Target, a BolA/IbaG family iron-sulfur metabolism protein: MNQEELQAFLSEKLPDCSIRVSSPDGYHFEAEVVGERFEGMNRVKRQQTVYAVVSHLLADNTVHALSLKVRTPGEL

Starting nanobody (VHH): QVQLVESGGGSVQAGGSLRLSCAASGRTDSIDAMAWFRQAPGKERENVAVIFLSNDSTYYAESVKGRFTISRDNAKNTVYLQMNSLKPEDTAVYYCAAIELYVNGDRYSVKNSYWGQGTQVTVSS

Here is the predicted structure of the unmutated complex.
């Protein structure tokens, strides 16, 4: 799994969100997810929402580690 | 250290219902999430439903929302998947998983994952 593949996967599963993924070392991934759907959610709930979408990839080690920054458009 | 035993799989006609069970034993006090995944022949394993044990938040794949319900029984260390309005597309091996997480600020990684043996669900039209 590379950063382009993870970005495409997240965009497919969260079509109403803007998604940016980077992984300079191919081992640690960072994902920024921006979407109005997160309005009114606290940080834990936002992170759980995104983690759940990729939980199988982390659980089977297709993605080793994932840092999540989850915002609304208004928080940019 | 954590053993998972799935049950409740089988064959059913489209529109029918099944209930899967996943009994956990061993060192279960460090588990952060329990989940159901599925894999159809020739397809990648996919998320079906997740329950986070800290706050009982539940999450579902879009393809099963409104039809499937994940729940748990703390007294029995058991997680269930109620599957209603089944479709042929739901045919797969269903796996229960228990997940220990490392969470450091924004970073998530899996400390340990534990998997059941899988149970076959077949939905005929």
């Amino acid at each position: 799994m590379n950063q382009e593949e993870l970005q495409a996967f997240l965009s497919e599963k969260l079509p109403d969100c803007s998604i940016r993924v980077s992984s300079p070392d191919g081992y640690h991934f960072e994902a920024e997810v921006v979407g109005e759907r997160f309005e009114g959610m606290n940080r834990v709930k936002r992170q759980q929402t995104v983690y759940a979408v990729v939980s199988h990839l982390l659980a089977d080690n297709t993605v080793h580690a994932l840092s999540l920054k989850v915002r609304t458009p208004g928080e940019l | 250290q954590v053993q998972l035993v799935e049950s409740g799989g089988g064959s059913v006609q489209a529109g029918g219902s099944l209930r899967l069970s996943c009994a956990a034993s061993g060192r279960t006090d460090s588990i952060d999430a329990m989940a159901w995944f599925r894999q159809a022949p020739g397809k990648e394993r996919e998320n079906v439903a997740v329950i986070f044990l800290s706050n009982d938040s539940t999450y579902y794949a879009e393809s099963v929302k409104g039809r499937f319900t994940i729940s748990r029984d703390n007294a029995k260390n058991t997680v269930y998947l109620q599957m209603n309005s089944l479709k042929p597309e739901d045919t797969a091996v269903y796996y229960c998983a228990a997940i220990e997480l490392y969470v450091n600020g924004d970073r998530y990684s899996v400390k340990n994952s534990y998997w059941g043996q899988g149970t076959q669900v077949t939905v005929s039209s």

The site combines a helical stretch of the target, from R43 to D60, with a strand from A65 to L68. At the start, the binder's CDR2 and nearby framework lie against the helical part, while CDR3 reaches both parts and pairs its backbone with the strand.

All structures and changes in binding here come from computation, not experiment. Numbering is sequential along each chain and follows no antibody scheme. Mutated residues belong to the binder, and the partners they touch belong to the target.

## Step 1

Q: S57 hydrogen-bonds to target Q48, I99 grazes Y51 and A59, and S113 hydrogen-bonds to the A59 backbone. What does S57→D + I99→F + S113→T do?

A: It scores about level with the start and is not kept. D57 touches K45, F99 meets S55 and A59, and T113 rests on A59. The added packing may offset the two lost hydrogen bonds.

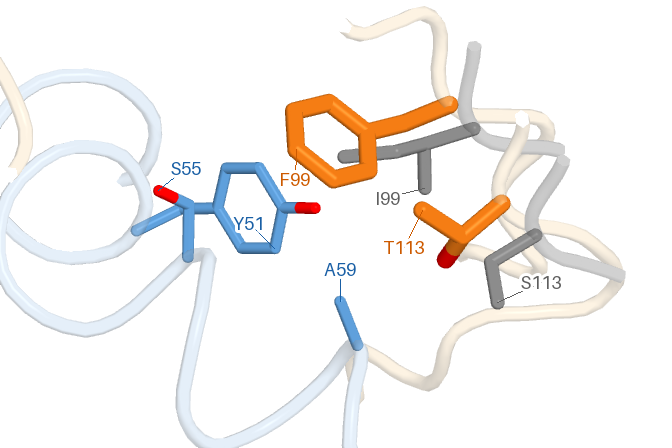
I99→F + S113→T near target Y51, S55 and A59, with old side chains gray, new ones orange and target residues blue. The close-ups each come from a single predicted structure, whose polar contacts are dashed; the description keeps to bonds found in a majority of the models.

## Step 2

Q: Binder N55 hydrogen-bonds to target Q48. How does N55→D fare?

A: It underperforms in silico. D55 only brushes K45 and Q48, and binder N47 loses its bond to the A52 backbone. The missing bonds are a plausible cause.

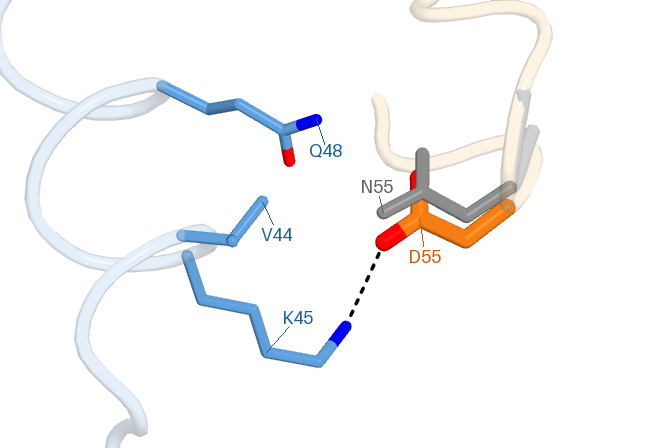
N55→D beside target V44, K45 and Q48.

## Step 3

Q: In CDR2, F52 lies against target Q48, Y51 and A52; in CDR3, S113 holds A59. What follows from F52→T + S113→L?

A: The pair scores far below the start. No reliable bound arrangement emerges, so contacts cannot show which mutation is responsible.

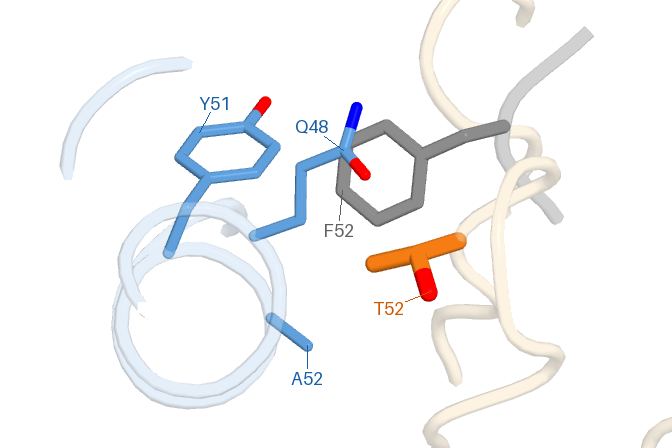
F52→T beside target Q48, Y51 and A52.

## Step 4

Q: Y59 in CDR2 covers target Q48, T49 and A52. What happens when Y59→F removes its hydroxyl?

A: This is predicted to boost binding and becomes the best design so far. F59 touches the same residues, so contacts do not explain the gain. Perhaps a plain ring is easier to bury here than one bearing a hydroxyl.

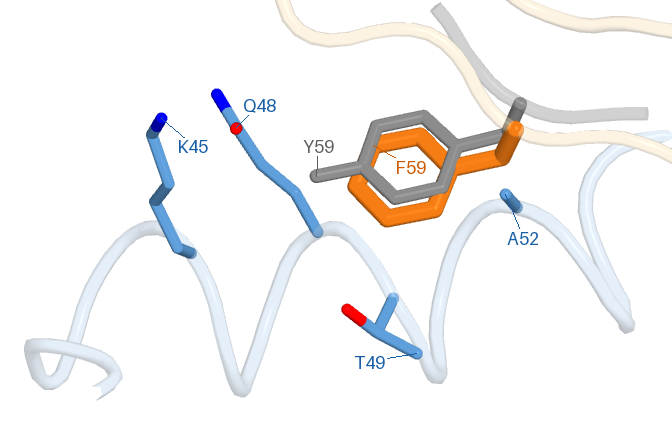
Y59→F beside target Q48, T49 and A52.

## Step 5

Q: F59 covers that same patch, while D106 in CDR3 pairs backbones with target L68 and forms a salt bridge with K69. What about F59→L + D106→E?

A: Predicted binding diminishes sharply, and the binder has no dependable placement. Either the lost ring or the longer acid could be responsible.

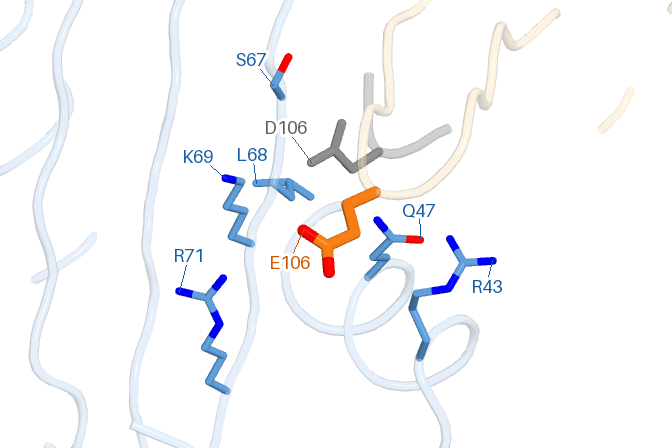
D106→E near target R43, L68 and K69.

## Step 6

Q: V50 touches target A52, D106 engages L68 and K69, and S113 bonds to A59. How does V50→Y + D106→Q + S113→W compare?

A: It scores below the best design so far. Y50 gains a bond to S55 and W113 spreads over S55, H56 and A59, but Q106 lacks the salt bridge. Binder F59 slips off Q48 and T49, suggesting that the added bulk displaces useful packing.

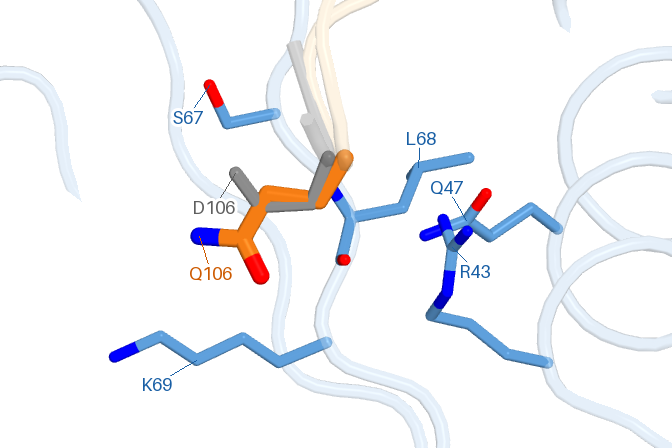
D106→Q near target S67, L68 and K69.

## Step 7

Q: S54 in CDR2 hardly reaches target Q48, and D106 holds L68 and K69. What does S54→V + D106→E do?

A: It underperforms badly in silico, with no trustworthy model of the complex. Both variants carrying E106 behave this way, which casts suspicion on it without isolating it.

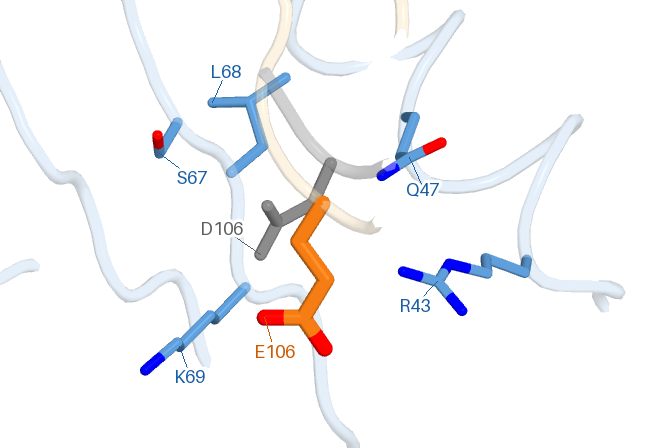
D106→E near target Q47, L68 and K69.

## Step 8

Q: F59 covers target Q48, T49 and A52. Y108 in CDR3 nestles among Q47, Y51 and L68, hydrogen-bonding to Q47. What comes of F59→Y + Y108→F?

A: The pair is predicted to diminish binding. Y59 keeps only A52, and F108 loses Y51 and the Q47 bond. Undoing step 4 probably accounts for some of the drop.

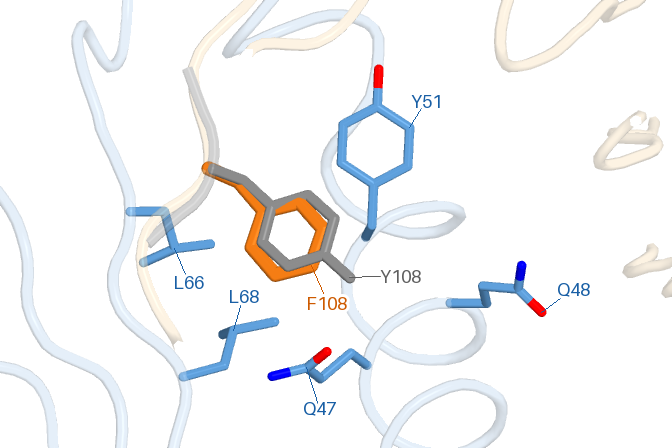
Y108→F among target Q47, Y51, L66 and L68.

## Step 9

Q: Binder F52 now rests on target Q48 and Y51. How does F52→N fare alone?

A: It scores far below the best design so far and cannot be placed with confidence. A small polar amide probably cannot replace the ring's fit against the helix.

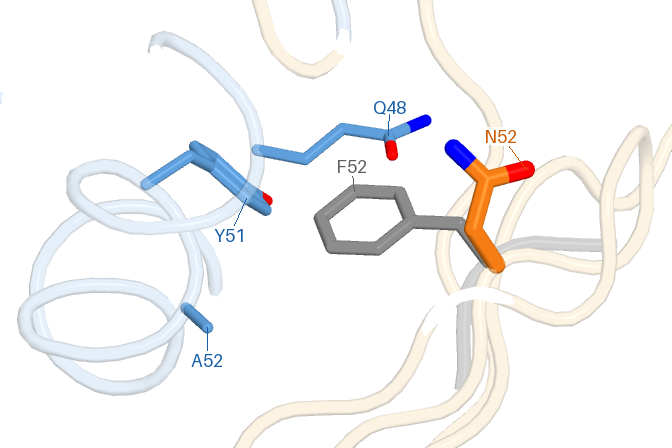
F52→N laid onto the earlier design's pose, near target Q48, Y51 and A52.

## Step 10

Q: G105 in CDR3 skims target R43 and Q47, while Y108 sits among Q47, Y51 and L68. What about G105→S + Y108→F?

A: The variant underperforms in silico. S105 bonds to R43 and, through its backbone, Q47; F108 keeps its packing but loses its Q47 bond. Extra hydrogen bonds do not guarantee a gain, and the cause remains unclear.

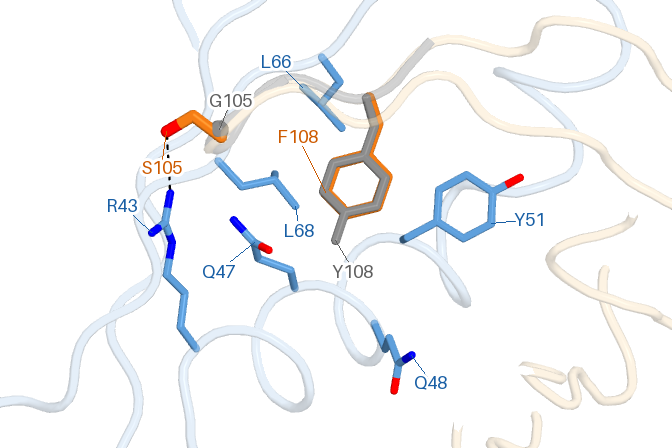
G105→S + Y108→F near target R43, Q47, Y51 and L68.

## Step 11

Q: D106 forms a salt bridge with target K69, and R107 bonds to H28 and touches A65. What does D106→I + R107→K do?

A: It is expected to diminish binding. I106 keeps the backbone pairing and lies along S67, L68 and K69, while K107 retains only A65. The new packing apparently does not repay the lost polar interactions.

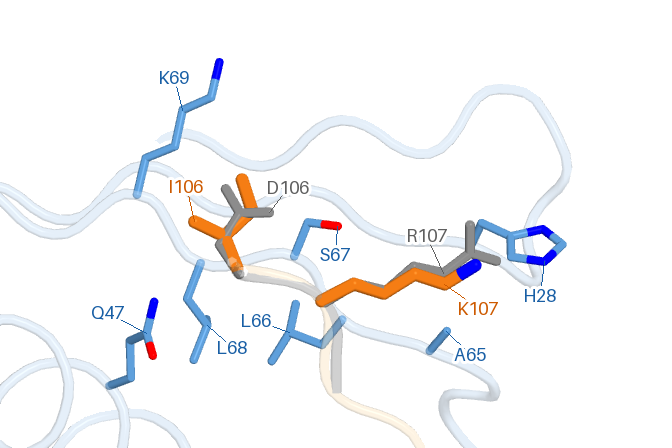
D106→I + R107→K near target H28, A65, S67, L68 and K69.

## Step 12

Q: In CDR3, I99 only grazes target Y51 and A59, as G105 does R43 and Q47. How does I99→M + G105→D compare?

A: It outperforms the step 4 design in silico and becomes the best design so far. M99 settles on A59 and D105 forms a salt bridge with R43, although binder Y108 loses its Q47 bond. Either mutation may help by turning a near miss into a contact.

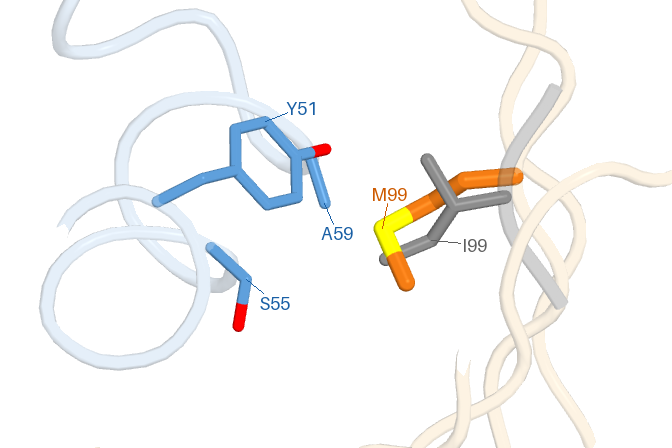
I99→M near target Y51, S55 and A59.

## Step 13

Q: F52 leans on target Q48 and Y51. What happens when F52→Y adds a hydroxyl?

A: Predicted binding diminishes greatly. Y52 keeps that packing and bonds to the Q48 and A52 backbones, but binder N47, F59 and W115 each lose an interaction. Accommodating the hydroxyl may disturb the wider interface.

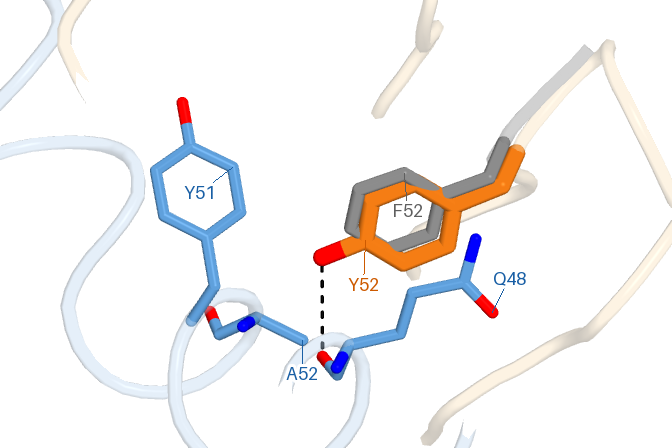
F52→Y beside target Q48, Y51 and A52.

## Step 14

Q: F52 touches target Q48 and Y51, S57 bonds to Q48, and L101 in CDR3 touches Y51. What follows from F52→H + S57→T + L101→I?

A: The trio scores far below the best design so far. I101 keeps Y51 and H52 bonds to A52 and S55, but H52 and T57 both leave Q48, and binder N47 loses two hydrogen bonds. CDR2 seems to have shifted on the helix.

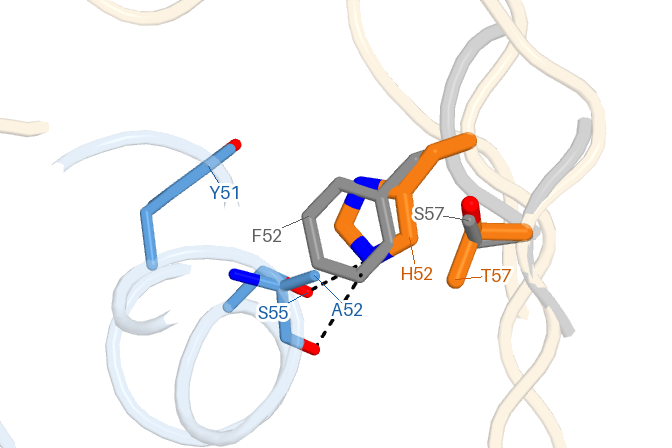
F52→H + S57→T near target Y51, A52 and S55, with the old binder laid onto the new pose.

## Step 15

Q: F52 meets target Q48 and Y51, and Y108 meets Q47, Y51 and L68. How do different rings fare in F52→W + Y108→H?

A: They underperform heavily in silico, yielding no credible bound structure. Tryptophan may be too large or histidine too polar, but the effects cannot be separated.

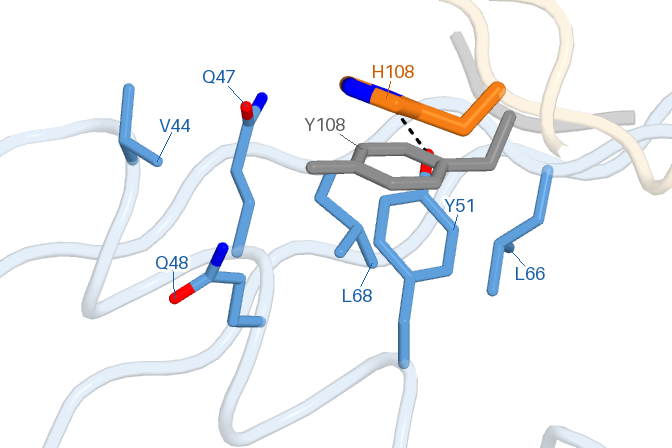
Y108→H among target Q47, Y51, L66 and L68.

## Step 16

Q: F52→L puts a nonaromatic hydrophobic side chain where the ring touches target Q48 and Y51. What is the result?

A: Binding is predicted to diminish steeply, and the binder's position becomes uncertain. Hydrophobicity alone seems insufficient; the ring's size and flat shape probably matter too.

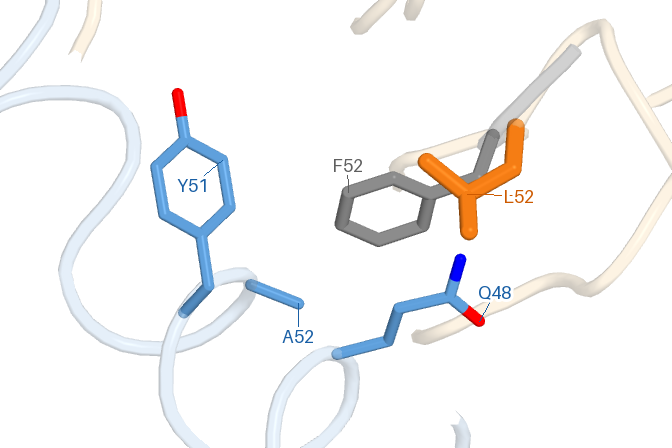
F52→L laid onto the earlier design's pose, near target Q48, Y51 and A52.

## Step 17

Q: Binder F59 now spans target K45, Q48, T49 and A52, and L101 touches Y51. What does F59→L + L101→F do?

A: It scores far below the best design so far, with no reliable contacts to inspect. The echo of step 5 hints that position 59 needs a ring, though L59 is not tested alone.

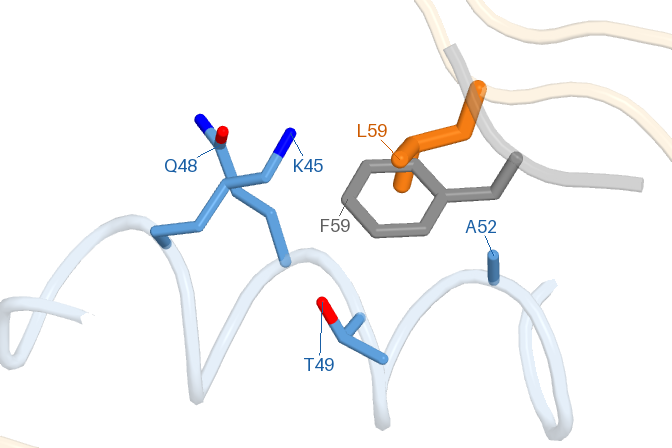
F59→L beside target K45, Q48, T49 and A52.

## Step 18

Q: F59 spans that same patch, R107 touches target H28, and Y108 lies among Q47, Y51 and L68. What about F59→Y + R107→L + Y108→S?

A: In silico, it underperforms by a wide margin. Y59 keeps only A52, L107 moves to S67, and S108 retains Y51 and its backbone bond to L66 but leaves Q47 and L68. Thinner packing in both loops is the likely cost.

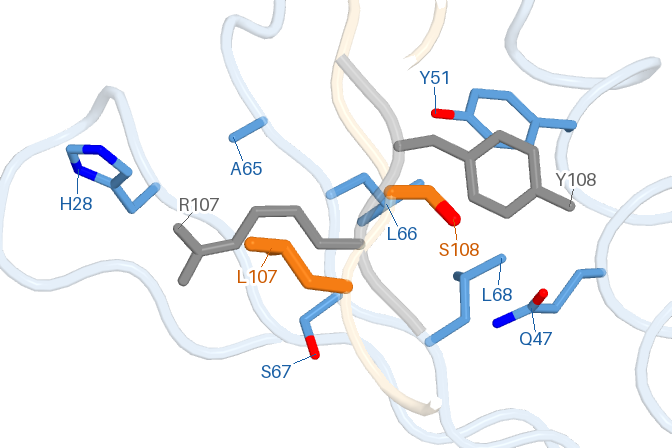
R107→L + Y108→S near target H28, Q47, Y51, S67 and L68.

## Step 19

Q: A33 in CDR1 has no steady partner, N55 bonds to target Q48, and S113 bonds to the A59 backbone. How does A33→M + N55→D + S113→V fare?

A: It scores above the best design so far and is kept. M33 grazes S55, V113 rests on A59, and D55 keeps the Q48 bond it lacks in step 2. Binder M99 gains S55 and L58, and the D106 backbone bonds to Y51, while binder L101 and Y108 lose some packing. Closer hydrophobic contact around the helix may explain the gain, but no single mutation can be credited.

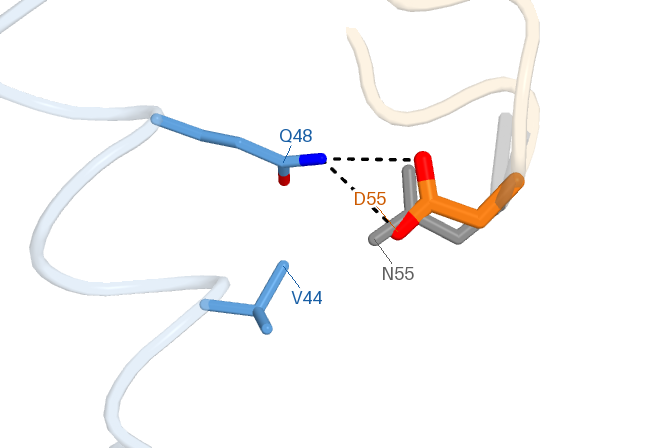
N55→D beside target V44 and Q48.

## The resulting design

The best design overall: QVQLVESGGGSVQAGGSLRLSCAASGRTDSIDMMAWFRQAPGKERENVAVIFLSDDSTFYAESVKGRFTISRDNAKNTVYLQMNSLKPEDTAVYYCAAMELYVNDDRYSVKNVYWGQGTQVTVSS

It carries A33→M + N55→D + Y59→F + I99→M + G105→D + S113→V, from steps 4, 12 and 19. It scores far above the start, and its interface is predicted with confidence.

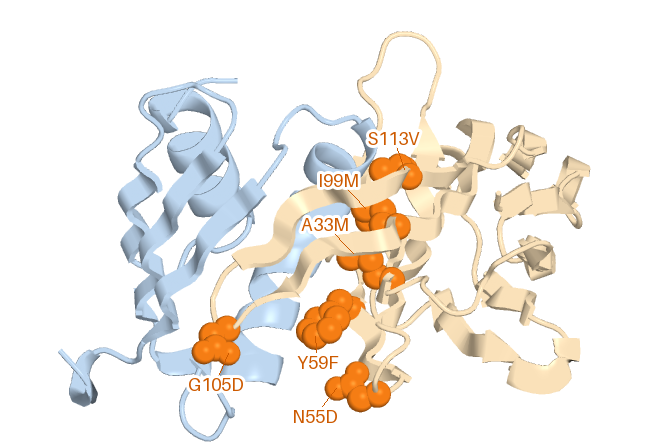
The whole final complex, with the target pale blue, the binder pale orange and side chains that differ from the start as orange spheres.

## What this target wants

The predictions favor two phenylalanines in CDR2, against the target helix around Q48 and A52. Binder F52 is the clearest requirement: asparagine, leucine and tyrosine each score far below it. At position 59, phenylalanine outperforms tyrosine. Around these rings, small polar side chains supply hydrogen bonds, from binder D55 and S57 to target Q48, and from binder N47 to target A52 and S55.

In CDR3, the favored design pairs the backbones of binder D106, Y108 and V110 with target L68, L66 and H64, and lays the Y108 ring on target Y51. Hydrophobic M99, V110 and V113 cover the target's L58 and A59 patch, and an aspartate at binder position 105 sits by target R43. Support for M99, D105 and V113 comes only from combined mutations.

The predictions argue against replacing binder F52 and, less directly, D106 or Y108, whose replacements all underperform but always accompany other mutations. They also disfavor extra bulk or new hydrogen bonds that come at the expense of CDR2's existing fit on the helix.